# Side-chain changes in a nanobody directed against FeoA

The target was the iron transporter FeoA.

Target sequence: MKKLSQLQIGKTGIIKEFTDLEMSLKLMEMGCLPGEEIKVERVAPLGDPIAVNVSGYMLSLRKQEASTIILQ

Starting nanobody sequence: QVQLVESGGGLVQAGGSLRLSCAASGSIIRILLMGWYRQAPGKQRELVAAITSGGNLYYGDFVKGRFTISRGNAKNTVYLQMNSLSVEDTAVYYCAAFVALRDSSVHAYWGQGTQVTVSS

In silico complex, binder last:
């Protein structure tokens, strides 16, 4: 089970599913949909938040949010 | 537990229209999102359109206002109206549903896919 929070800077994953119902609603509203590519572009000095690219759009995610996203 | 049945694909001339439908059935607790993805030969699967249980709409950039996703009277059904089709829209179109399970996890279910072919 590979979490987005574990993905190294510059690496890409494909969103598979979510571990938390309430967080998934927020994440989907932000455009984190199943089957979309997601790339970690930057990580703040303390590891939180992270800047990700979802199919060309930049998003800022908290590490807690990223930890609920399961990659293929 | 959840089954998705797509229909409405086929062959169409460029500039034409098609309407896809998808119905979800089975042991459904809660559907959070339904939508359409497509995959053309040699390409990765990409989002076409999605609608959330709250009514939020999402479209892939390539759609450019040509497609419309909508929910049917039966809330476990979605439609994709595709207008102004071009050869670049040729792909297998998959219905997808994001379903909440009893352990509060959310899983994706996929249909078998329906072929859309646009001839020039």
């Amino acid at each position: 089970m590979k979490k987005l929070s574990q993905l190294q800077i510059g690496k890409t994953g494909i969103i598979k599913e979510f571990t938390d119902l309430e967080m998934s609603l927020k994440l989907m509203e932000m455009g984190c949909l199943p089957g979309e590519e997601i790339k970690v572009e930057r990580v703040a000095p303390l590891g939180d938040p992270i800047a990700v690219n979802v199919s060309g759009y930049m998003l800022s995610l908290r590490k807690q949010e990223a930890s609920t996203i399961i990659l293929q | 537990q959840v089954q998705l049945v797509e229909s409405g694909g086929g062959l169409v001339q460029a500039g034409g229209s098609l309407r896809l439908s998808c119905a979800a059935s089975g042991s459904i607790i809660r559907i959070l999102l339904m939508g359409w993805y497509r995959q053309a030969p040699g390409k990765q699967r990409e989002l076409v359109a999605a609608i959330t249980s709250g009514g939020n709409l999402y479209y892939g950039d390539f759609v450019k206002g040509r497609f419309t996703i909508s929910r049917g009277n039966a809330k476990n059904t979605v439609y994709l109206q595709m207008n102004s089709l071009s050869v670049e829209d040729t792909a297998v179109y998959y219905c997808a549903a994001f379903v909440a399970l009893r352990d509060s996890s959310v899983h994706a279910y996929w249909g078998q896919g329906t072929q859309v072919t646009v001839s020039s």

Binding was never measured, and every structure and outcome described here is a computational prediction.

## L32V

Leu32, in CDR1 of the binder (each chain is numbered sequentially), rested against the target's helical residues Leu21, Leu25 and Met28. With L32V, predicted binding improved over the starting design, and this variant became the current lead.

Val32 retained only the Met28 contact. Elsewhere, binder Ser105 reached target Thr19 and the backbone of binder Ala108 hydrogen-bonded to target Glu17, while binder Phe98 drew away from target Phe18 and Met28. The shorter side chain may have let the binder settle differently against the helix.

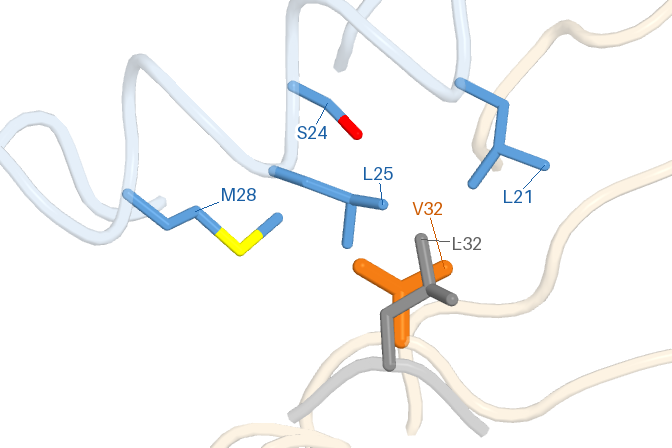
L32V beside target Leu21, Leu25 and Met28, with the old side chain in gray, the new one in orange and target residues in blue. These views use one predicted model apiece and draw its polar contacts as dashes; the description keeps to bonds found in a majority of the models.

## S105Y

Ser105 in the binder's CDR3 lay against target Thr19. In the S105Y variant, the predicted association was about as strong as in the current lead, and serine was retained.

Tyr105 touched target Thr19 and Glu17 and hydrogen-bonded to the latter, while binder Arg30 and Ser104 also gained interactions. These additional contacts evidently brought little net benefit.

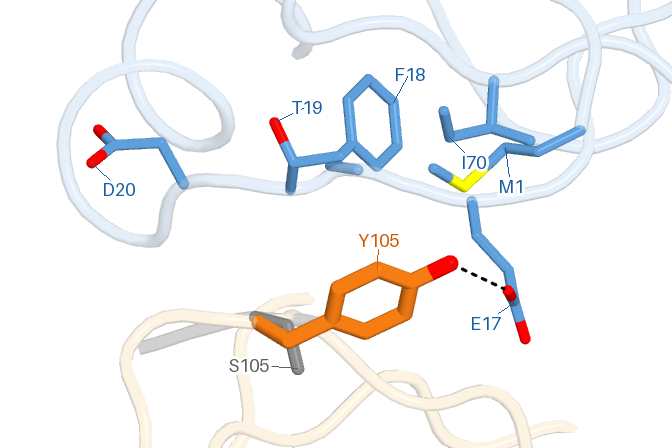
S105Y with target Glu17, Phe18, Thr19 and Asp20.

## V106I + A108T

In CDR3, binder Val106 shared a backbone hydrogen bond with target Phe18 and nestled against Phe18 and Leu21, while the backbone of binder Ala108 bonded to target Glu17. After V106I + A108T, the binder was expected to bind far more loosely than the current lead, and the pair was discarded.

The variant could not be placed reliably on the target. Both changes added bulk where the binder's backbone approached FeoA, so crowding was plausible, but their effects could not be separated.

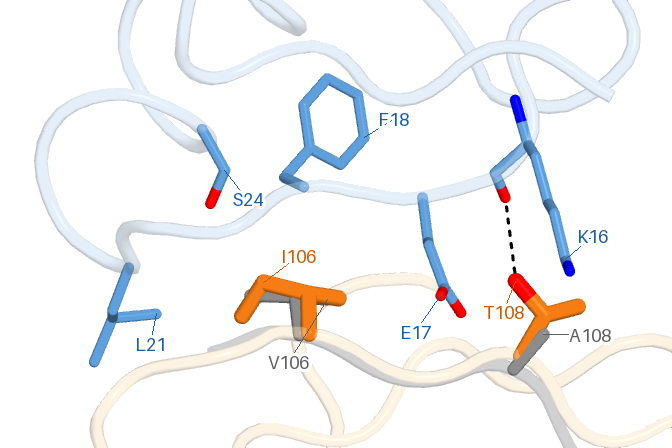
V106I + A108T with target Lys16, Glu17, Phe18 and Leu21.

## F98V + A108T

Here the change at Ala108, the backbone partner of target Glu17, was combined with valine in place of CDR3 Phe98, which touched target Pro34. The model suggested that F98V + A108T severely hindered recognition, and the current lead stood.

No dependable binding arrangement emerged. Loss of the aromatic ring against proline may have contributed, although the threonine could also have been responsible.

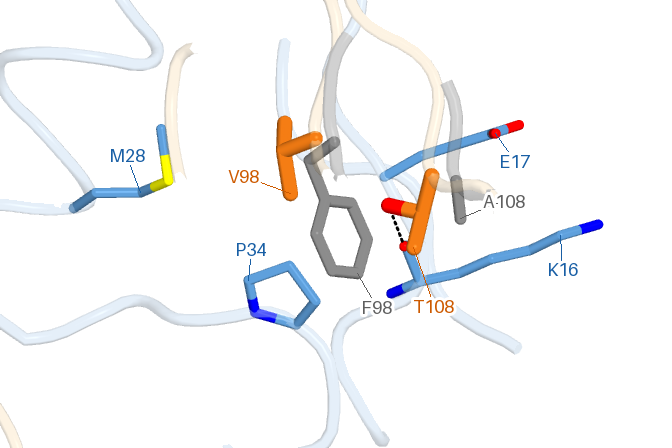
F98V + A108T with target Lys16, Glu17, Met28 and Pro34.

## N56H + A108R

Binder Asn56, in CDR2, only grazed target Glu29, whereas binder Ala108 made its backbone bond to target Glu17. With N56H + A108R, predicted binding deteriorated sharply versus the current lead, and neither change was kept.

The modelled complex was too uncertain for contacts to be assigned. A long, positive arginine might have fitted poorly near target Lys16, but the histidine's share was unknown.

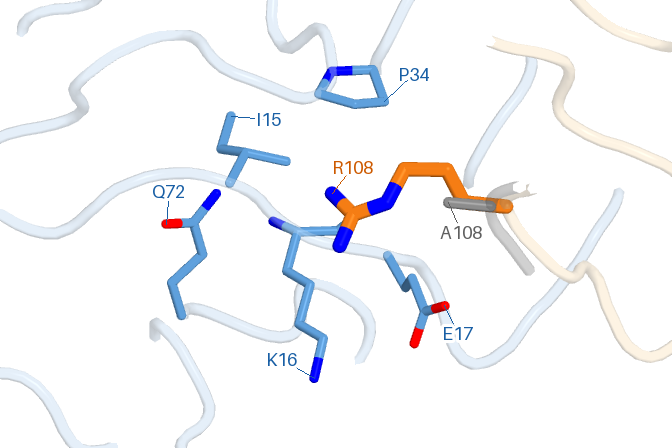
A108R, overlaid on the earlier design's pose, with target Lys16, Glu17 and Pro34.

## N56R + Y58F

Near Asn56 and its slight contact with target Glu29, binder Tyr58 hydrogen-bonded to the backbone of target Met28 and leaned on target Leu33. In the N56R + Y58F variant, the computed association was weaker than in the current lead, which was retained.

Arg56 formed a salt bridge with Glu29 and a hydrogen bond to its backbone. Phe58 still met target Leu33 but lacked the hydroxyl needed to bond to Met28, and binder Ala108 lost its bond to target Glu17. These losses may have outweighed any gain, though neither change was isolated.

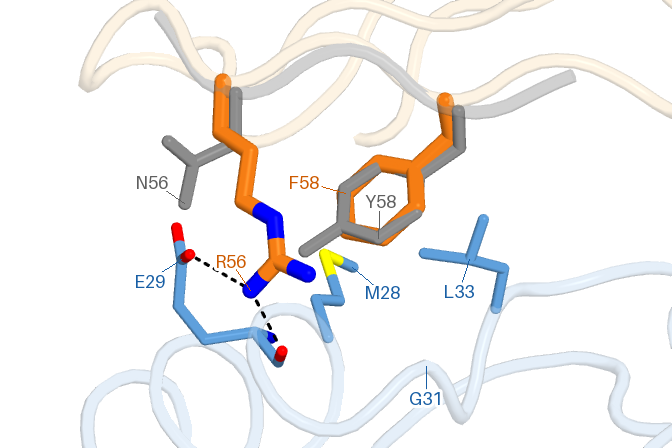
N56R + Y58F with target Met28, Glu29, Gly31 and Leu33.

## V106I

Binder Val106, seated against target Phe18 and Leu21, was next changed alone. After V106I, the binder was predicted to bind more loosely than the current lead, so valine stayed.

Ile106 preserved the backbone bond and both packing partners, and binder Val32 gained a contact with target Leu25. The contacts therefore did not explain the decline; the extra carbon may simply have fitted less well.

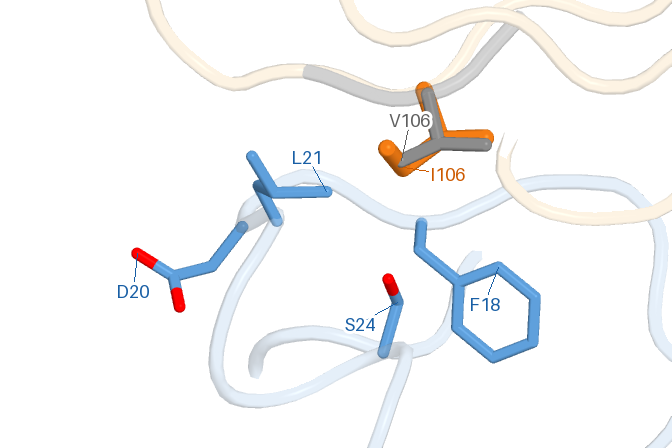
V106I with target Phe18, Asp20, Leu21 and Ser24.

## S104N

Ser104 in CDR3 was joined to target Leu21 by a hydrogen bond between their backbones. The model suggested that S104N did not appreciably affect recognition, and the current lead was unchanged.

Asn104 kept that bond and added another to target Asp20. A polar contact at the surface competes with water, which may explain why it added so little.

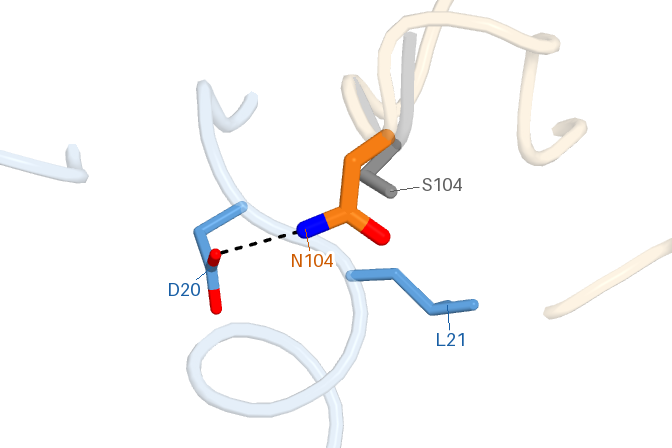
S104N with target Asp20 and Leu21.

## A108T

Binder Ala108, whose backbone bonded to target Glu17, was now replaced on its own. With A108T, predicted binding deteriorated versus the current lead, and alanine was kept.

Thr108 bonded to the backbone of target Lys16 instead, and binder Phe98 regained contact with target Phe18. The branched side chain probably shifted this end of CDR3. The penalty was smaller than in either pair containing A108T, suggesting that V106I and F98V had each added to it.

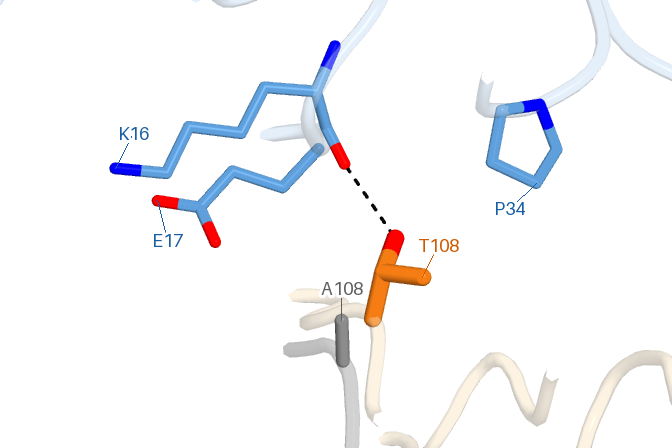
A108T with target Lys16, Glu17 and Pro34.

## T52L + N56R

In the binder's CDR2, Thr52 had no persistent contact with FeoA, and Asn56 merely brushed target Glu29. In the T52L + N56R variant, the predicted association was stronger than in the current lead, and both changes were carried forward.

Leu52 lay against target Met28, Glu29 and Leu33, while Arg56 again made its salt bridge and hydrogen bond with Glu29. Leucine plausibly covered a largely nonpolar patch that threonine had left unused, although this variant alone could not apportion the credit.

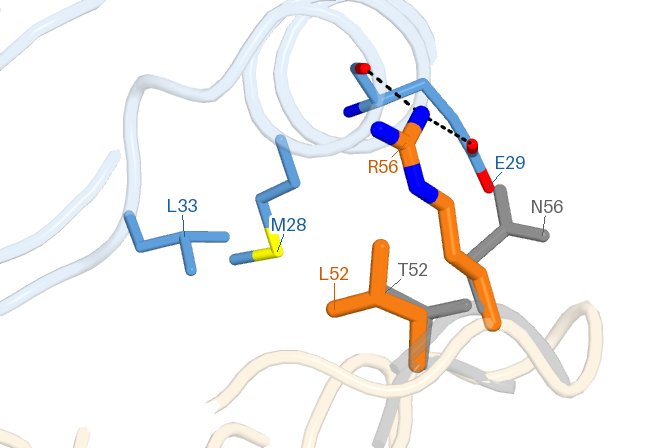
T52L + N56R with target Met28, Glu29 and Leu33.

## R56Y + S104I

Binder Arg56 was now paired with target Glu29, and binder Ser104 held the backbone of target Leu21. After R56Y + S104I, the binder was expected to bind much more loosely than the current lead, and the pair was dropped.

Tyr56 touched Glu29 without either polar interaction. Ile104 kept the backbone bond and added side-chain contact with Leu21, but binder His107 no longer rested on target Glu17. Either bulky replacement might have disturbed the fit, and the contacts did not show which.

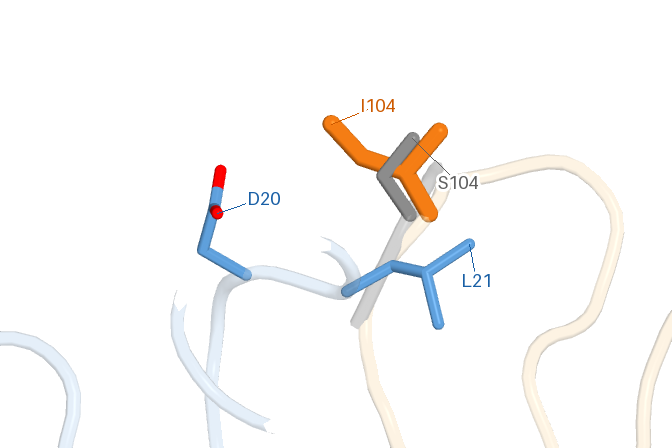
S104I with target Asp20 and Leu21.

## V32L

Binder Val32, which by this stage touched target Leu25 and Met28, was returned to leucine. The model suggested that V32L greatly hindered recognition relative to the current lead, so valine remained.

Leu32 reached target Leu21 again, but binder Leu33 lost target Pro34, and the binder's framework Leu47 moved from target Leu33 to Glu36. Leucine was thus disfavored in two backgrounds despite touching more of the helix, probably because its length displaced neighboring parts of the interface.

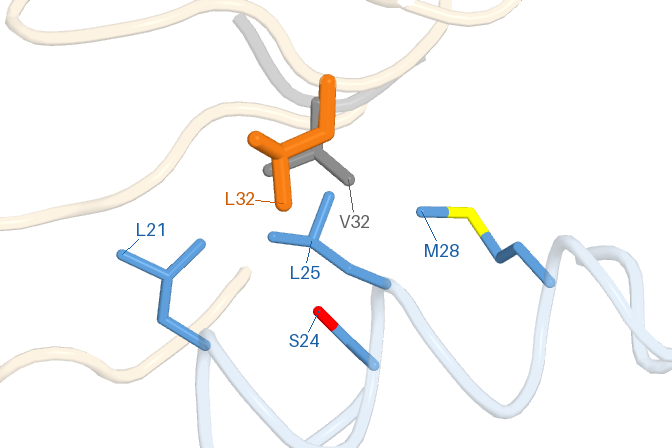
V32L with target Leu21, Ser24, Leu25 and Met28.

## R56G

This change removed the binder side chain that formed a salt bridge and a hydrogen bond with target Glu29. With R56G, predicted binding held roughly steady, and the current lead kept its arginine.

Gly56 made no lasting contact with the target. The salt bridge therefore appeared dispensable, which pointed to Leu52 as the main source of the gain from T52L + N56R. Its loss alone was also unlikely to explain the result of R56Y + S104I.

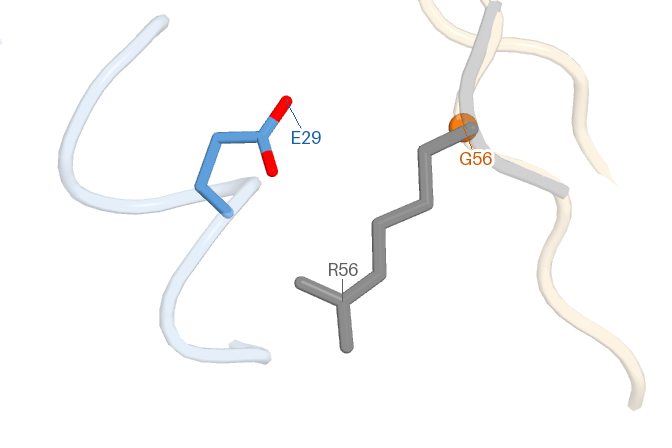
R56G with target Glu29.

## V32N + L52W

Binder Val32 met target Leu25 and Met28, and binder Leu52 covered target Met28, Glu29 and Leu33. In the V32N + L52W variant, the computed association was far weaker than in the current lead, and both changes were rejected.

No trustworthy placement was obtained. A polar amide against the nonpolar helix face and a large indole at position 52 were both plausible causes.

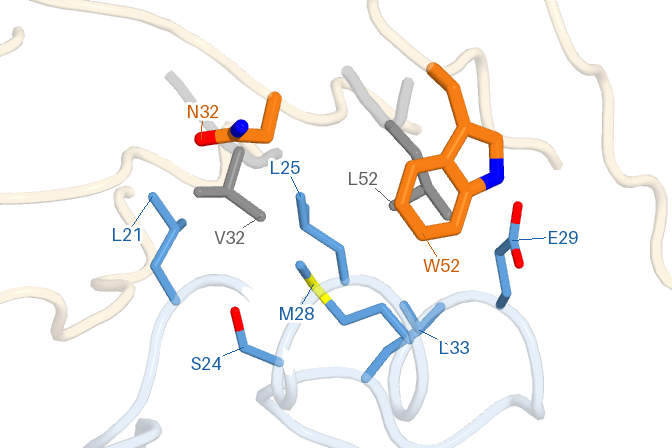
V32N + L52W with target Leu21, Leu25, Met28, Glu29 and Leu33.

## L33W

The binder's own Leu33, in CDR1, sat against target Met28 and Pro34. After L33W, the binder was predicted to bind far more loosely than the current lead, and leucine was retained.

The model could not settle on a complex. Tryptophan was probably too large for the space that leucine had occupied.

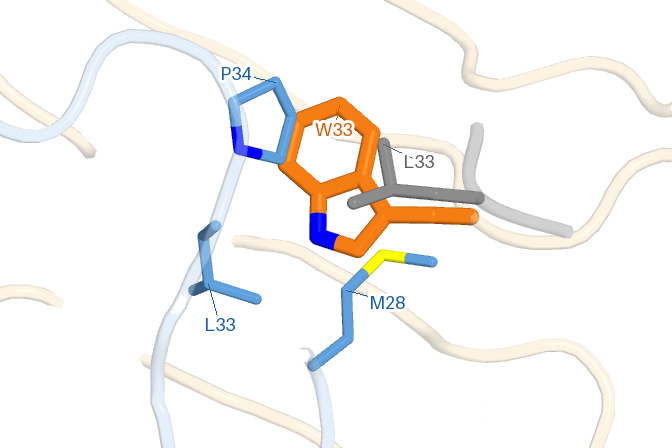
Binder change L33W with target Met28, Leu33 and Pro34.

## G54S + Y58H

In CDR2, binder Gly54 had no stable target contact, while Tyr58 bonded to the backbones of target Met28 and Glu29 and touched target Gly31 and Leu33. The model suggested that G54S + Y58H enhanced recognition, and this variant became the current lead.

Ser54 hydrogen-bonded to Glu29, whereas His58 kept only the contact with target Leu33. The tyrosine's hydrogen bonds were thus not essential in this setting. The gain could have come from the new serine bond, the smaller ring or both.

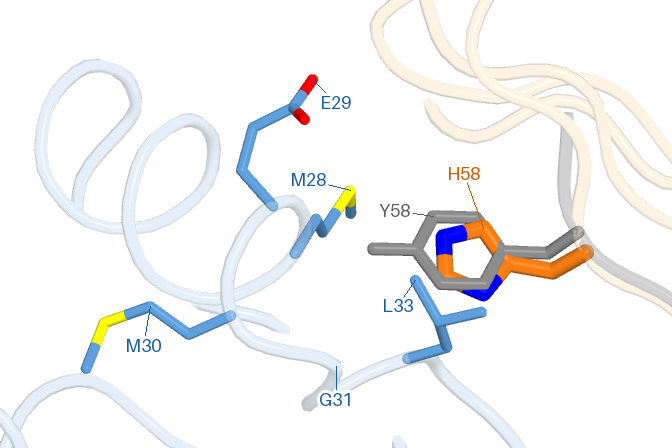
Y58H with target Met28, Glu29, Gly31 and Leu33.

## V106I in the G54S + Y58H background

Binder Val106 still lay against target Phe18 and Leu21 and bonded to the Phe18 backbone. With V106I, predicted binding deteriorated versus the current lead, and the change was not adopted.

Ile106 again reproduced the valine's contacts, although binder His107 lost its packing against target Glu17. The repeated penalty suggested that this site had little room to spare, even after CDR2 had been altered.

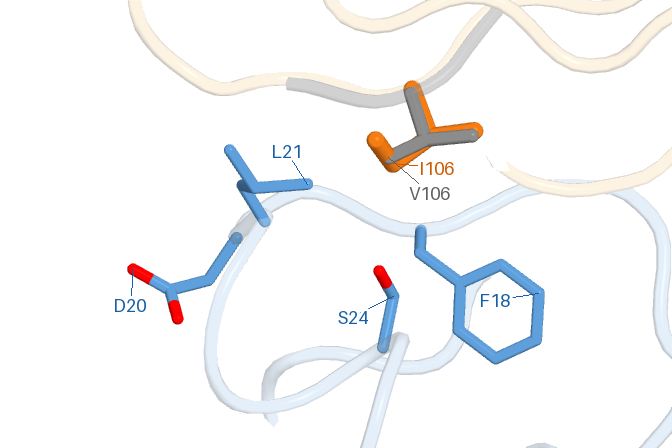
V106I with target Phe18, Asp20, Leu21 and Ser24.

## What the predictions favored against FeoA

The best design overall was L32V + T52L + G54S + N56R + Y58H. It was predicted to bind far better than the starting nanobody, although its interface was modelled with only moderate confidence.

Final sequence: QVQLVESGGGLVQAGGSLRLSCAASGSIIRIVLMGWYRQAPGKQRELVAAILSSGRLHYGDFVKGRFTISRGNAKNTVYLQMNSLSVEDTAVYYCAAFVALRDSSVHAYWGQGTQVTVSS

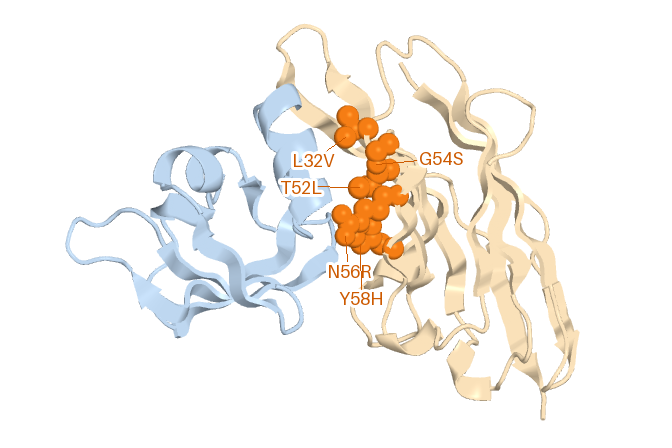
The whole final complex, with the target in pale blue, the binder in pale orange and side chains that differ from the start as orange spheres.

The predictions favored moderately sized aliphatic side chains around target Met28: valine at binder position 32 and leucine at 33 and 52. Nearby, binder Tyr37 and Phe98 presented aromatic rings to target Pro34, and Tyr37, which was never varied, also bonded to its backbone. In CDR2, a small hydrogen-bond donor at 54, facing target Glu29, was favored together with histidine at 58, against target Leu33. The salt bridge from binder Arg56 appeared optional.

CDR3 held the target largely through its backbone, with binder Ser104, Val106 and Ala108 bonding to target Leu21, Phe18 and Glu17, respectively, and binder His107 also engaging Glu17. Valine was preferred at 106 and alanine at 108, while asparagine at 104 and tyrosine at 105 were tolerated without benefit.

Above all, the predictions argued against added bulk at binder positions 32, 33, 106 and 108. They also disfavored the pairs that removed the ring at 98, combined a polar residue at 32 with tryptophan at 52, or combined tyrosine at 56 with isoleucine at 104. Side chains sized to the available space served predicted binding better than additional contacts alone.